The target was the ribonuclease P protein component from the Parcubacteria group.

Target sequence: MLAKKYRLSANKDIQYVLKRGEIYFSPFFNIKILKNNLKNSRFCIVISTNISKKAVIRNRAKRQIRAIISKNITKISQNYDFIILTKPAVTVTAFKDLEKTFEFLLRKAGIWQ

Starting minibinder sequence: MSKEIFKKELGEELKEVFKKAKEESKHLDVIDSFEKEVFSELDEAYEFYQGFDVVDGDDVSDEFRMKIFITFYVLEVGEILSLKLKEAEENQ

The predicted pose of the binder on its target:
Amino acid sequence: MLAKKYRLSANKDIQYVLKRGEIYFSPFFNIKILKNNLKNSRFCIVISTNISKKAVIRNRAKRQIRAIISKNITKISQNYDFIILTKPAVTVTAFKDLEKTFEFLLRKAGIWQ
Amino acid sequence: MSKEIFKKELGEELKEVFKKAKEESKHLDVIDSFEKEVFSELDEAYEFYQGFDVVDGDDVSDEFRMKIFITFYVLEVGEILSLKLKEAEENQ
Repeated sequence: MLAKKYRLSANKDIQYVLKRGEIYFSPFFNIKILKNNLKNSRFCIVISTNISKKAVIRNRAKRQIRAIISKNITKISQNYDFIILTKPAVTVTAFKDLEKTFEFLLRKAGIWQ
Repeated sequence: MSKEIFKKELGEELKEVFKKAKEESKHLDVIDSFEKEVFSELDEAYEFYQGFDVVDGDDVSDEFRMKIFITFYVLEVGEILSLKLKEAEENQ
């Protein structure tokens, strides 16, 4: 479970990332990333009922994305805000493959260490 | 948010994507064909928007939820268009 300090939750902050952030595309999720002026990175996870109308499936997708972040938090550069939009394929993709893709996108952004 | 407000806002953003594409590419038939397809799907986009959820946002108004959805929807359309144009260039 992600600690509260890693949550990107204020509307003003989310809007700023939407407007100014750089977009990274993948089959499982798209990620907008923007440098912040804080001591730690913050994450906003966006789920759509389009991935499934069943809450249990959407909640599992939420848990998988949070688990990837939590497991790798020390490898992710601090000082960045993230908006992560999940896509339908996330529900049928193994955790290991989701994690590999997440790492790939962050390496592409130059913020994986 | 009403369907009409949503379709107006999404439509304005999409028009800009296609306008830029037409200024930068000679593949106008590909662009026009995809544009027609995208604009024929605005009602379906609204249905997707109605199921849209922001998990870690504390105080996300309906208006702001719409802005998040439209931003990502338009970005996805732009990516798909970019891939279609790349394919068209390779088949030329």

All structures and effects on binding described here came from computed models of the complex, and none was measured.

G51Y/F52P/D56I was likely a setback, and the starting design remained the current lead. In that design, binder Gly51 hydrogen-bonded to the backbone of target Thr49, Phe52 lay against target Val46 and Leu85, and Asp56 formed a salt bridge with target Arg66. The mutant could not be placed reliably on the target. Added bulk, a constrained backbone or the lost charge could each have contributed.

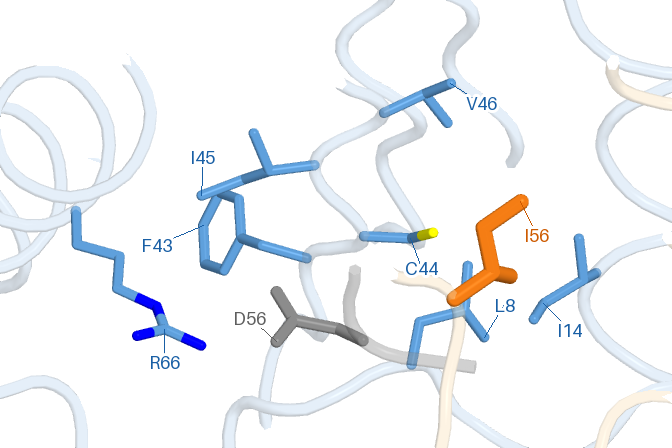
D56I is shown with the old side chain in gray, the new one in orange and target residues, including Ile45 and Arg66, in blue. Each close-up shows one of several predicted models, with close polar atoms joined by dashes; the text goes by what most predictions agree on, which may be fewer bonds.

D53E was evaluated for its effect on binding, and the prediction was favorable, making it the current lead. Like aspartate, Glu53 in the binder's loop paired with the backbone of target Ile47 and formed a salt bridge with target Lys62. Its extra methylene may have made both easier to satisfy together. Elsewhere, binder Asp56 gained contact with target Arg7 and Phe72 with target Lys32, while the binder's third helix lost some packing against target Ile14 and Leu18.

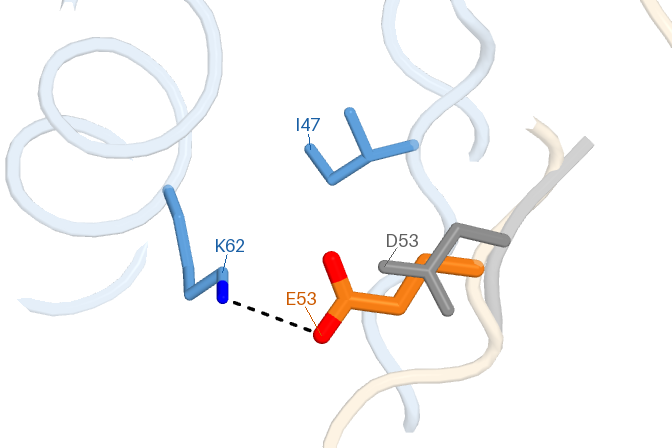
D53E is shown with target Ile47 and Lys62.

The F72Y mutant was predicted to associate less readily than the current lead. Phe72, in the third helix, had nestled among target Leu18, Ile23, Asn30, Lys32, Ile83 and Leu85. Tyrosine instead met target Val46 and Leu85 and hydrogen-bonded to the backbone of target Thr86, while binder Leu75 left target Ile23 and Phe25. The hydroxyl probably fitted poorly in the largely nonpolar site and shifted the helix.

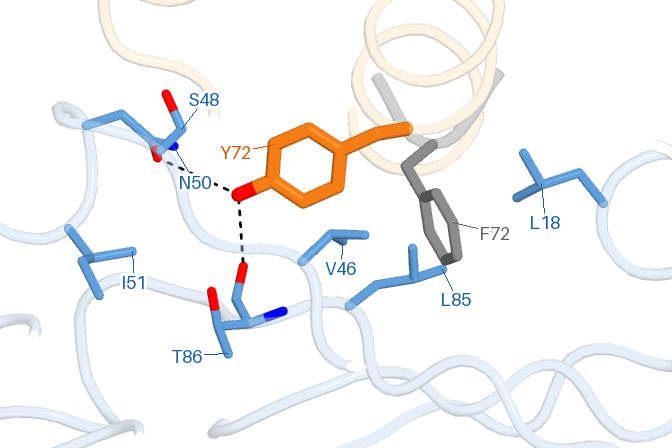
F72Y is shown near target Leu18, Val46, Leu85 and Thr86.

For F48L, the computed verdict was neutral, and the replacement was not kept. Phe48, in the binder's second helix, had rested on target Asn50 and made a backbone hydrogen bond to target Ser48. Leucine preserved only the Asn50 contact, suggesting that neither the ring nor that bond was essential.

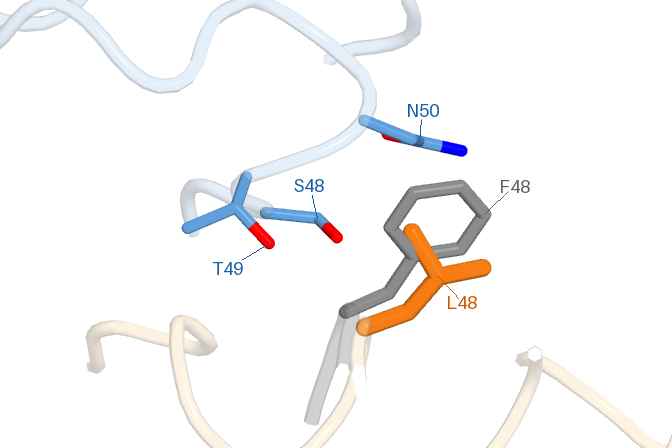
F48L is shown with target Ser48, Thr49 and Asn50.

D58G was likely a step backward. Asp58 in the binder's loop had lain against target Ser9 and hydrogen-bonded to it, whereas glycine made no lasting contact with the target. Removing the side chain may also have made the loop more flexible and harder to hold in place.

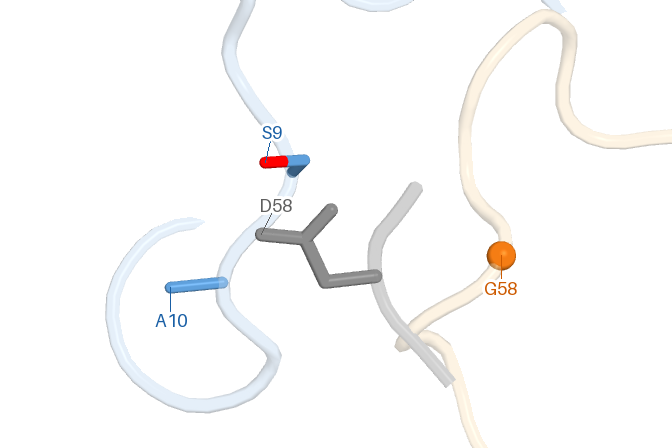
D58G is shown beside target Ser9 and Ala10.

F48Y was assessed for its effect on binding, and the prediction was neutral, so the binder retained Phe48. Tyrosine reproduced both the backbone hydrogen bond to target Ser48 and the packing against target Asn50. Its hydroxyl found no apparent partner on the target.

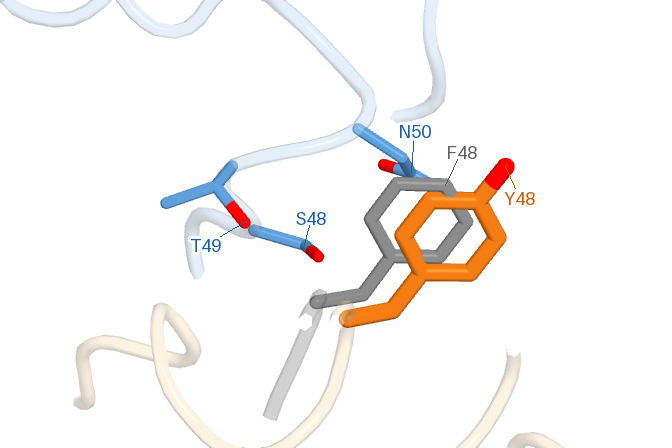
F48Y is shown with target Ser48, Thr49 and Asn50.

The F72V mutant was expected to associate far less readily than the current lead. It had no dependable position on the target. Valine is hydrophobic but was presumably too short to fill the site that phenylalanine occupied between target Leu18, Ile83 and Leu85. Together with F72Y, this pointed to a need for both bulk and nonpolar character.

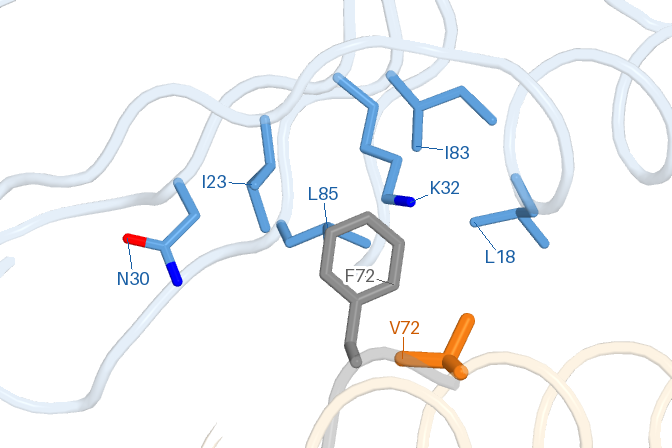
F72V is shown among target Leu18, Ile23, Asn30, Lys32, Ile83 and Leu85.

For E53N, the computed verdict was a large loss. Binder Glu53 had engaged target Ile47 and Lys62, but the asparagine mutant yielded no convincing complex. Asparagine can offer the same backbone hydrogen bond but cannot form a salt bridge. Because the similarly sized aspartate had supported the interface, the missing negative charge was the likeliest cause.

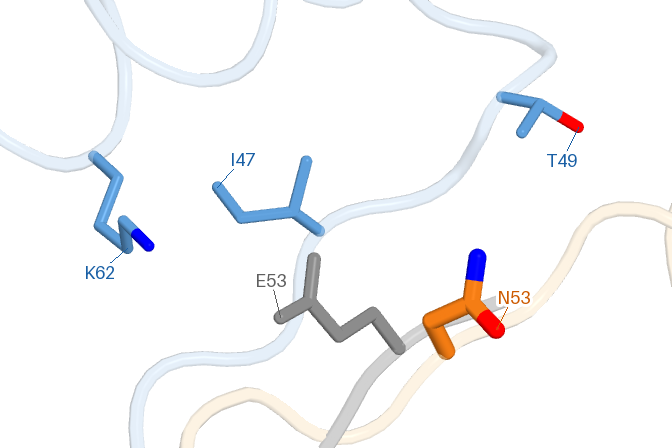
E53N is shown with target Ile47, Thr49 and Lys62.

E53V/V54Y/D59H was likely a major setback, and its binding arrangement was left uncertain. In the current lead, binder Val54 only grazed target Ile14, Cys44 and Ile45, and Asp59 only brushed target Asn11. Removing the acid that paired with target Lys62 echoed E53N, although harm from the other loop replacements could not be excluded.

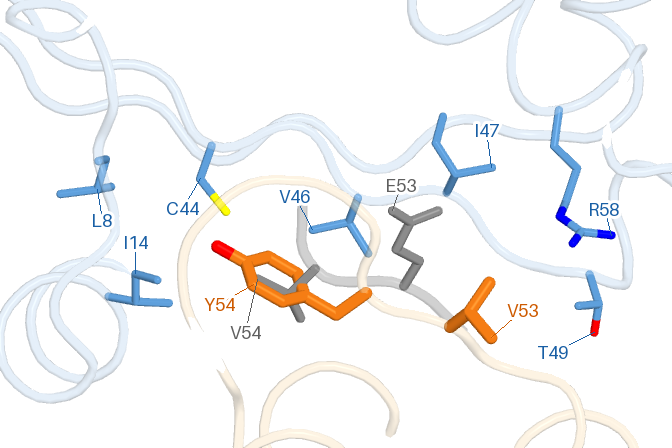
E53V and V54Y are shown near target Ile14, Cys44, Val46 and Ile47.

V60L was evaluated, and its predicted effect on binding was unfavorable. Val60 in the binder's loop had made marginal contact with target Asn11, and leucine pressed against it more fully. However, binder Phe48 and Phe52 both lost their interactions with target Ser48. The larger side chain may have improved its local fit by disturbing the other end of the loop.

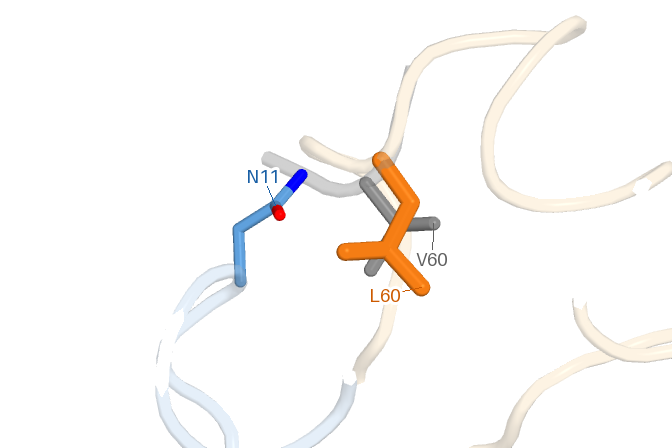
V60L is shown beside target Asn11.

The G51K mutant was predicted to associate far less readily than the current lead. Gly51, at the end of the binder's second helix, had lightly touched target Ile47, Ser48 and Thr49, and no reliable placement emerged with lysine. Glycine may have allowed a close approach or a backbone turn that larger residues could not, consistent with the earlier mutant containing G51Y.

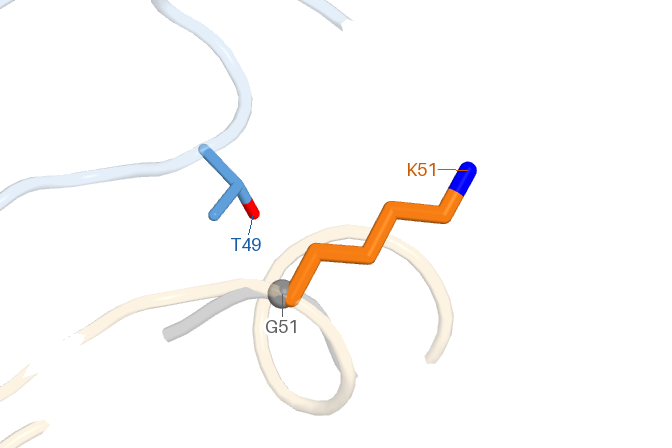
G51K is shown beside target Thr49.

For D56N, the computed verdict was a loss. Binder Asp56 had formed salt bridges with target Arg7 and Arg66, and the mutant had no well-defined binding arrangement. Asparagine preserves the approximate shape of aspartate, so the result implicated charge, which the earlier mutant containing D56I had also removed.

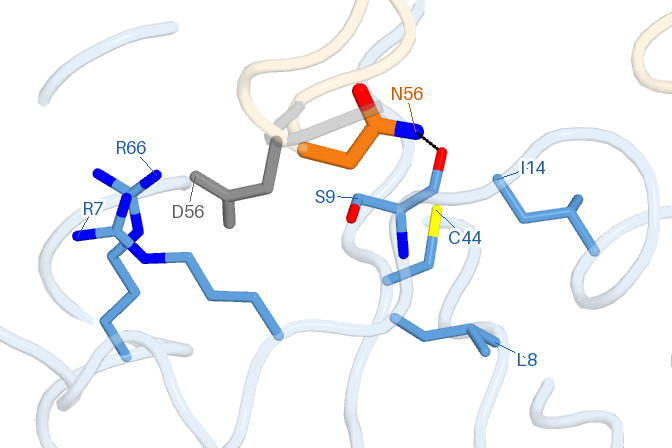
D56N is shown near target Arg7, Ser9 and Arg66.

I68E was likely a severe setback. Ile68, in the binder's third helix, had leaned on target Leu18, whereas the mutant could not be positioned with confidence. Burying a carboxylate against this nonpolar surface would probably strip it of water without supplying a compensating partner.

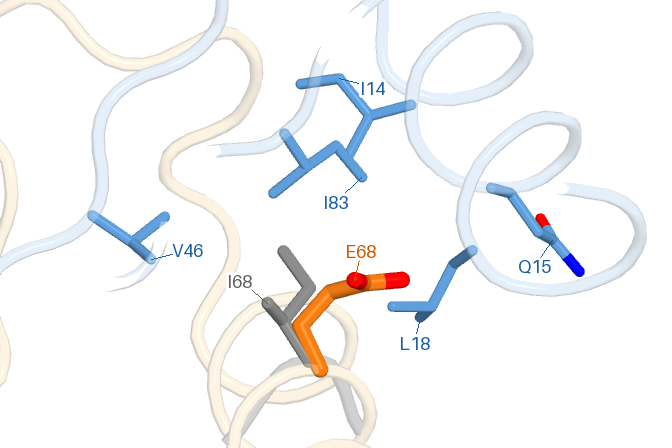
I68E, laid onto the earlier design's pose, is shown with target Ile14, Gln15, Leu18, Val46 and Ile83.

F64T was evaluated for its effect on binding, and the prediction was strongly favorable, so it joined D53E in the current lead. Phe64, in the third helix, had lain against target Asn11, Ile14 and Gln15. Threonine stayed in contact with Ile14 and hydrogen-bonded to Asn11 and Gln15, whose amides probably suited a small polar residue better than a ring. Binder Ser61 also gained hydrogen bonds to target Asn11, and Lys67 reached target Gln15. These gains apparently outweighed the loss of hydrogen bonds from binder Phe48 to target Ser48 and from binder Asp58 to target Ser9.

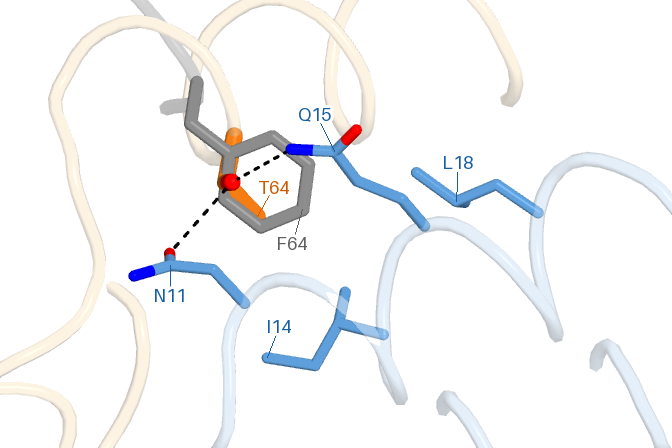
F64T is shown with target Asn11, Ile14, Gln15 and Leu18.

The F48D mutant was expected to associate about as readily as the current lead and was not carried forward. Aspartate rested on target Asn50, as phenylalanine had. With aliphatic, aromatic and acidic residues all tolerated, this binder position appeared to depend little on side-chain chemistry.

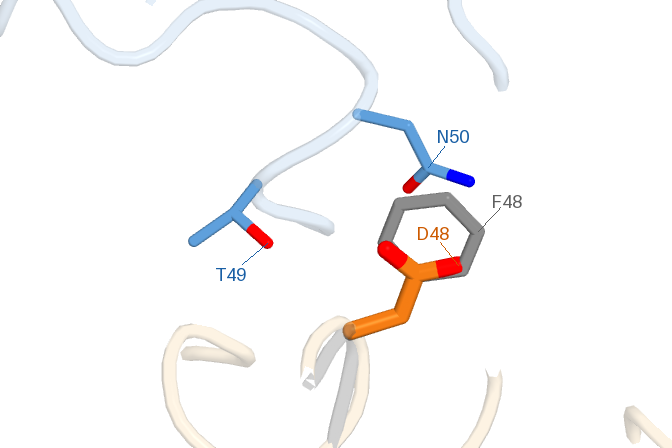
F48D is shown with target Thr49 and Asn50.

For V55L/I68V/L75F, the computed verdict was a large loss. In the binder's loop, Leu55 kept valine's backbone pairing with target Ile45 and contact with Lys62, and also reached target Ile47. In the third helix, Val68 retained target Leu18 but lost Ile14, and Phe75 retained target Ile23 and Phe25 but lost Lys32. Binder Phe72 also parted from target Leu18. Looser helix packing may have contributed, but these modest changes did not fully explain the size of the loss or single out a replacement.

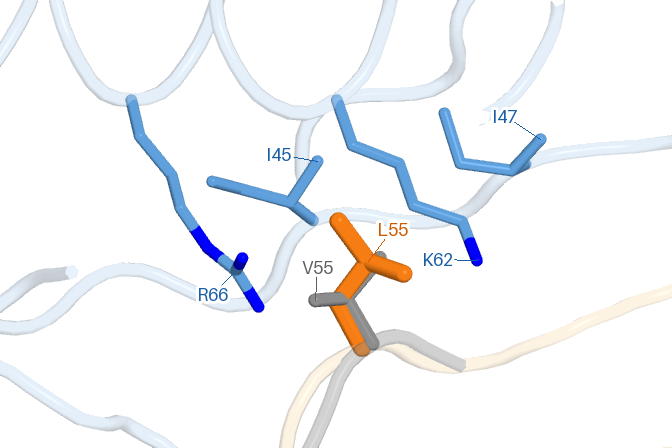
V55L is shown with target Ile45, Ile47, Lys62 and Arg66.

E76R was likely a wash and was not kept. Glu76, in the binder's third helix, had hydrogen-bonded to target Asn30 and formed a salt bridge with target Lys87. Arginine gave these up and placed a positive charge near that lysine, while binder Phe72 lost contact with target Leu18. The contacts did not explain why this was tolerated.

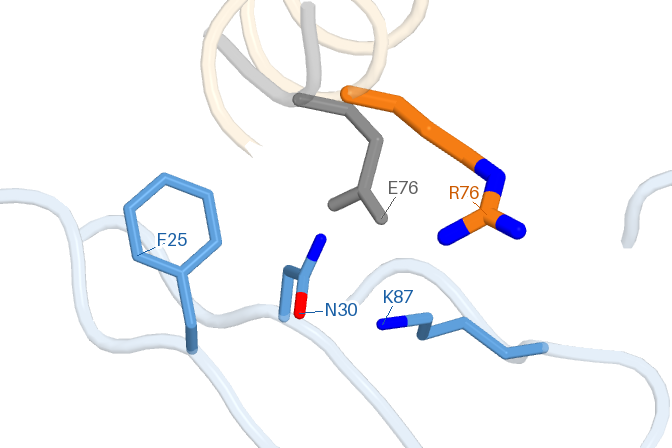
E76R is shown with target Phe25, Asn30 and Lys87.

F52L/G57A/E79H was assessed for its effect on binding, and the prediction was strongly favorable, making it the current lead. In the binder's loop, Leu52 kept phenylalanine's contact with target Val46 but not Leu85, and Ala57 settled against target Ser9, where glycine had made no stable contact. His79, in the third helix, lay on target Phe25 as glutamate had. Binder Phe48 also reached target Thr49 and Ile68 reached target Val46, while Leu75 left target Lys32. A stiffer loop or a better-seated helix could explain the gain, but no replacement was tested alone.

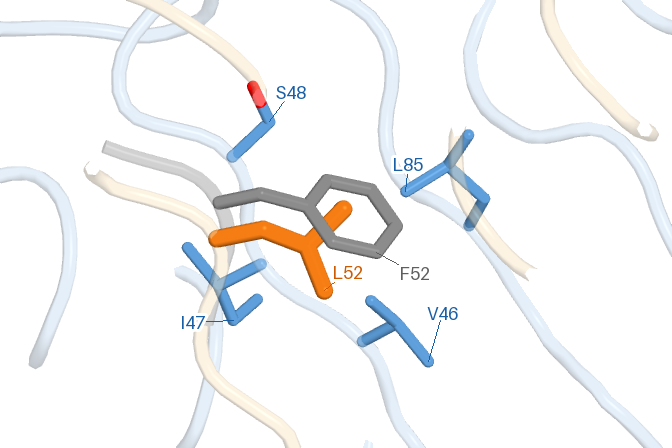
F52L is shown with target Val46, Ile47, Ser48 and Leu85.

The highest-ranked design overall carried F52L/D53E/G57A/F64T/E79H. Its interface was modelled with confidence, and it was predicted to bind far better than the starting design.

Final minibinder sequence: MSKEIFKKELGEELKEVFKKAKEESKHLDVIDSFEKEVFSELDEAYEFYQGLEVVDADDVSDETRMKIFITFYVLEVGHILSLKLKEAEENQ

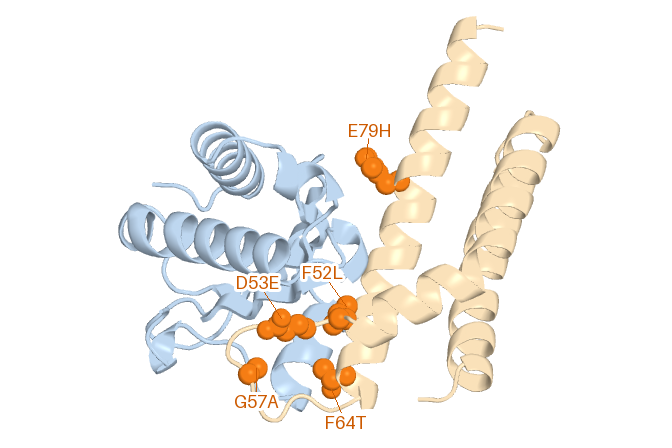
The final complex is shown with the target in pale blue, the binder in pale orange and the side chains that differ from the start as orange spheres.

The predictions favored a binder whose loop paired with the backbone of target Ile45 and Ile47 while presenting acids to nearby basic residues. Binder position 53 did best as glutamate facing target Lys62, and position 56 as aspartate near target Arg7 and Arg66. Along the third helix, they favored a small hydrogen-bonding residue, Thr64, at target Asn11 and Gln15, followed by nonpolar Ile68 and Phe72 against the surface around target Leu18. The best design also retained Val55 and Leu75 as hydrophobic contacts, while Leu52, Ala57 and His79 were supported only as a set.

Binder positions 48 and 76 tolerated the replacements tried. The predictions argued against neutralizing binder positions 53 or 56, putting a large residue in place of Gly51, enlarging Val60, reducing Asp58 to glycine, placing an acid at position 68, and either shrinking Phe72 or adding a hydroxyl to it.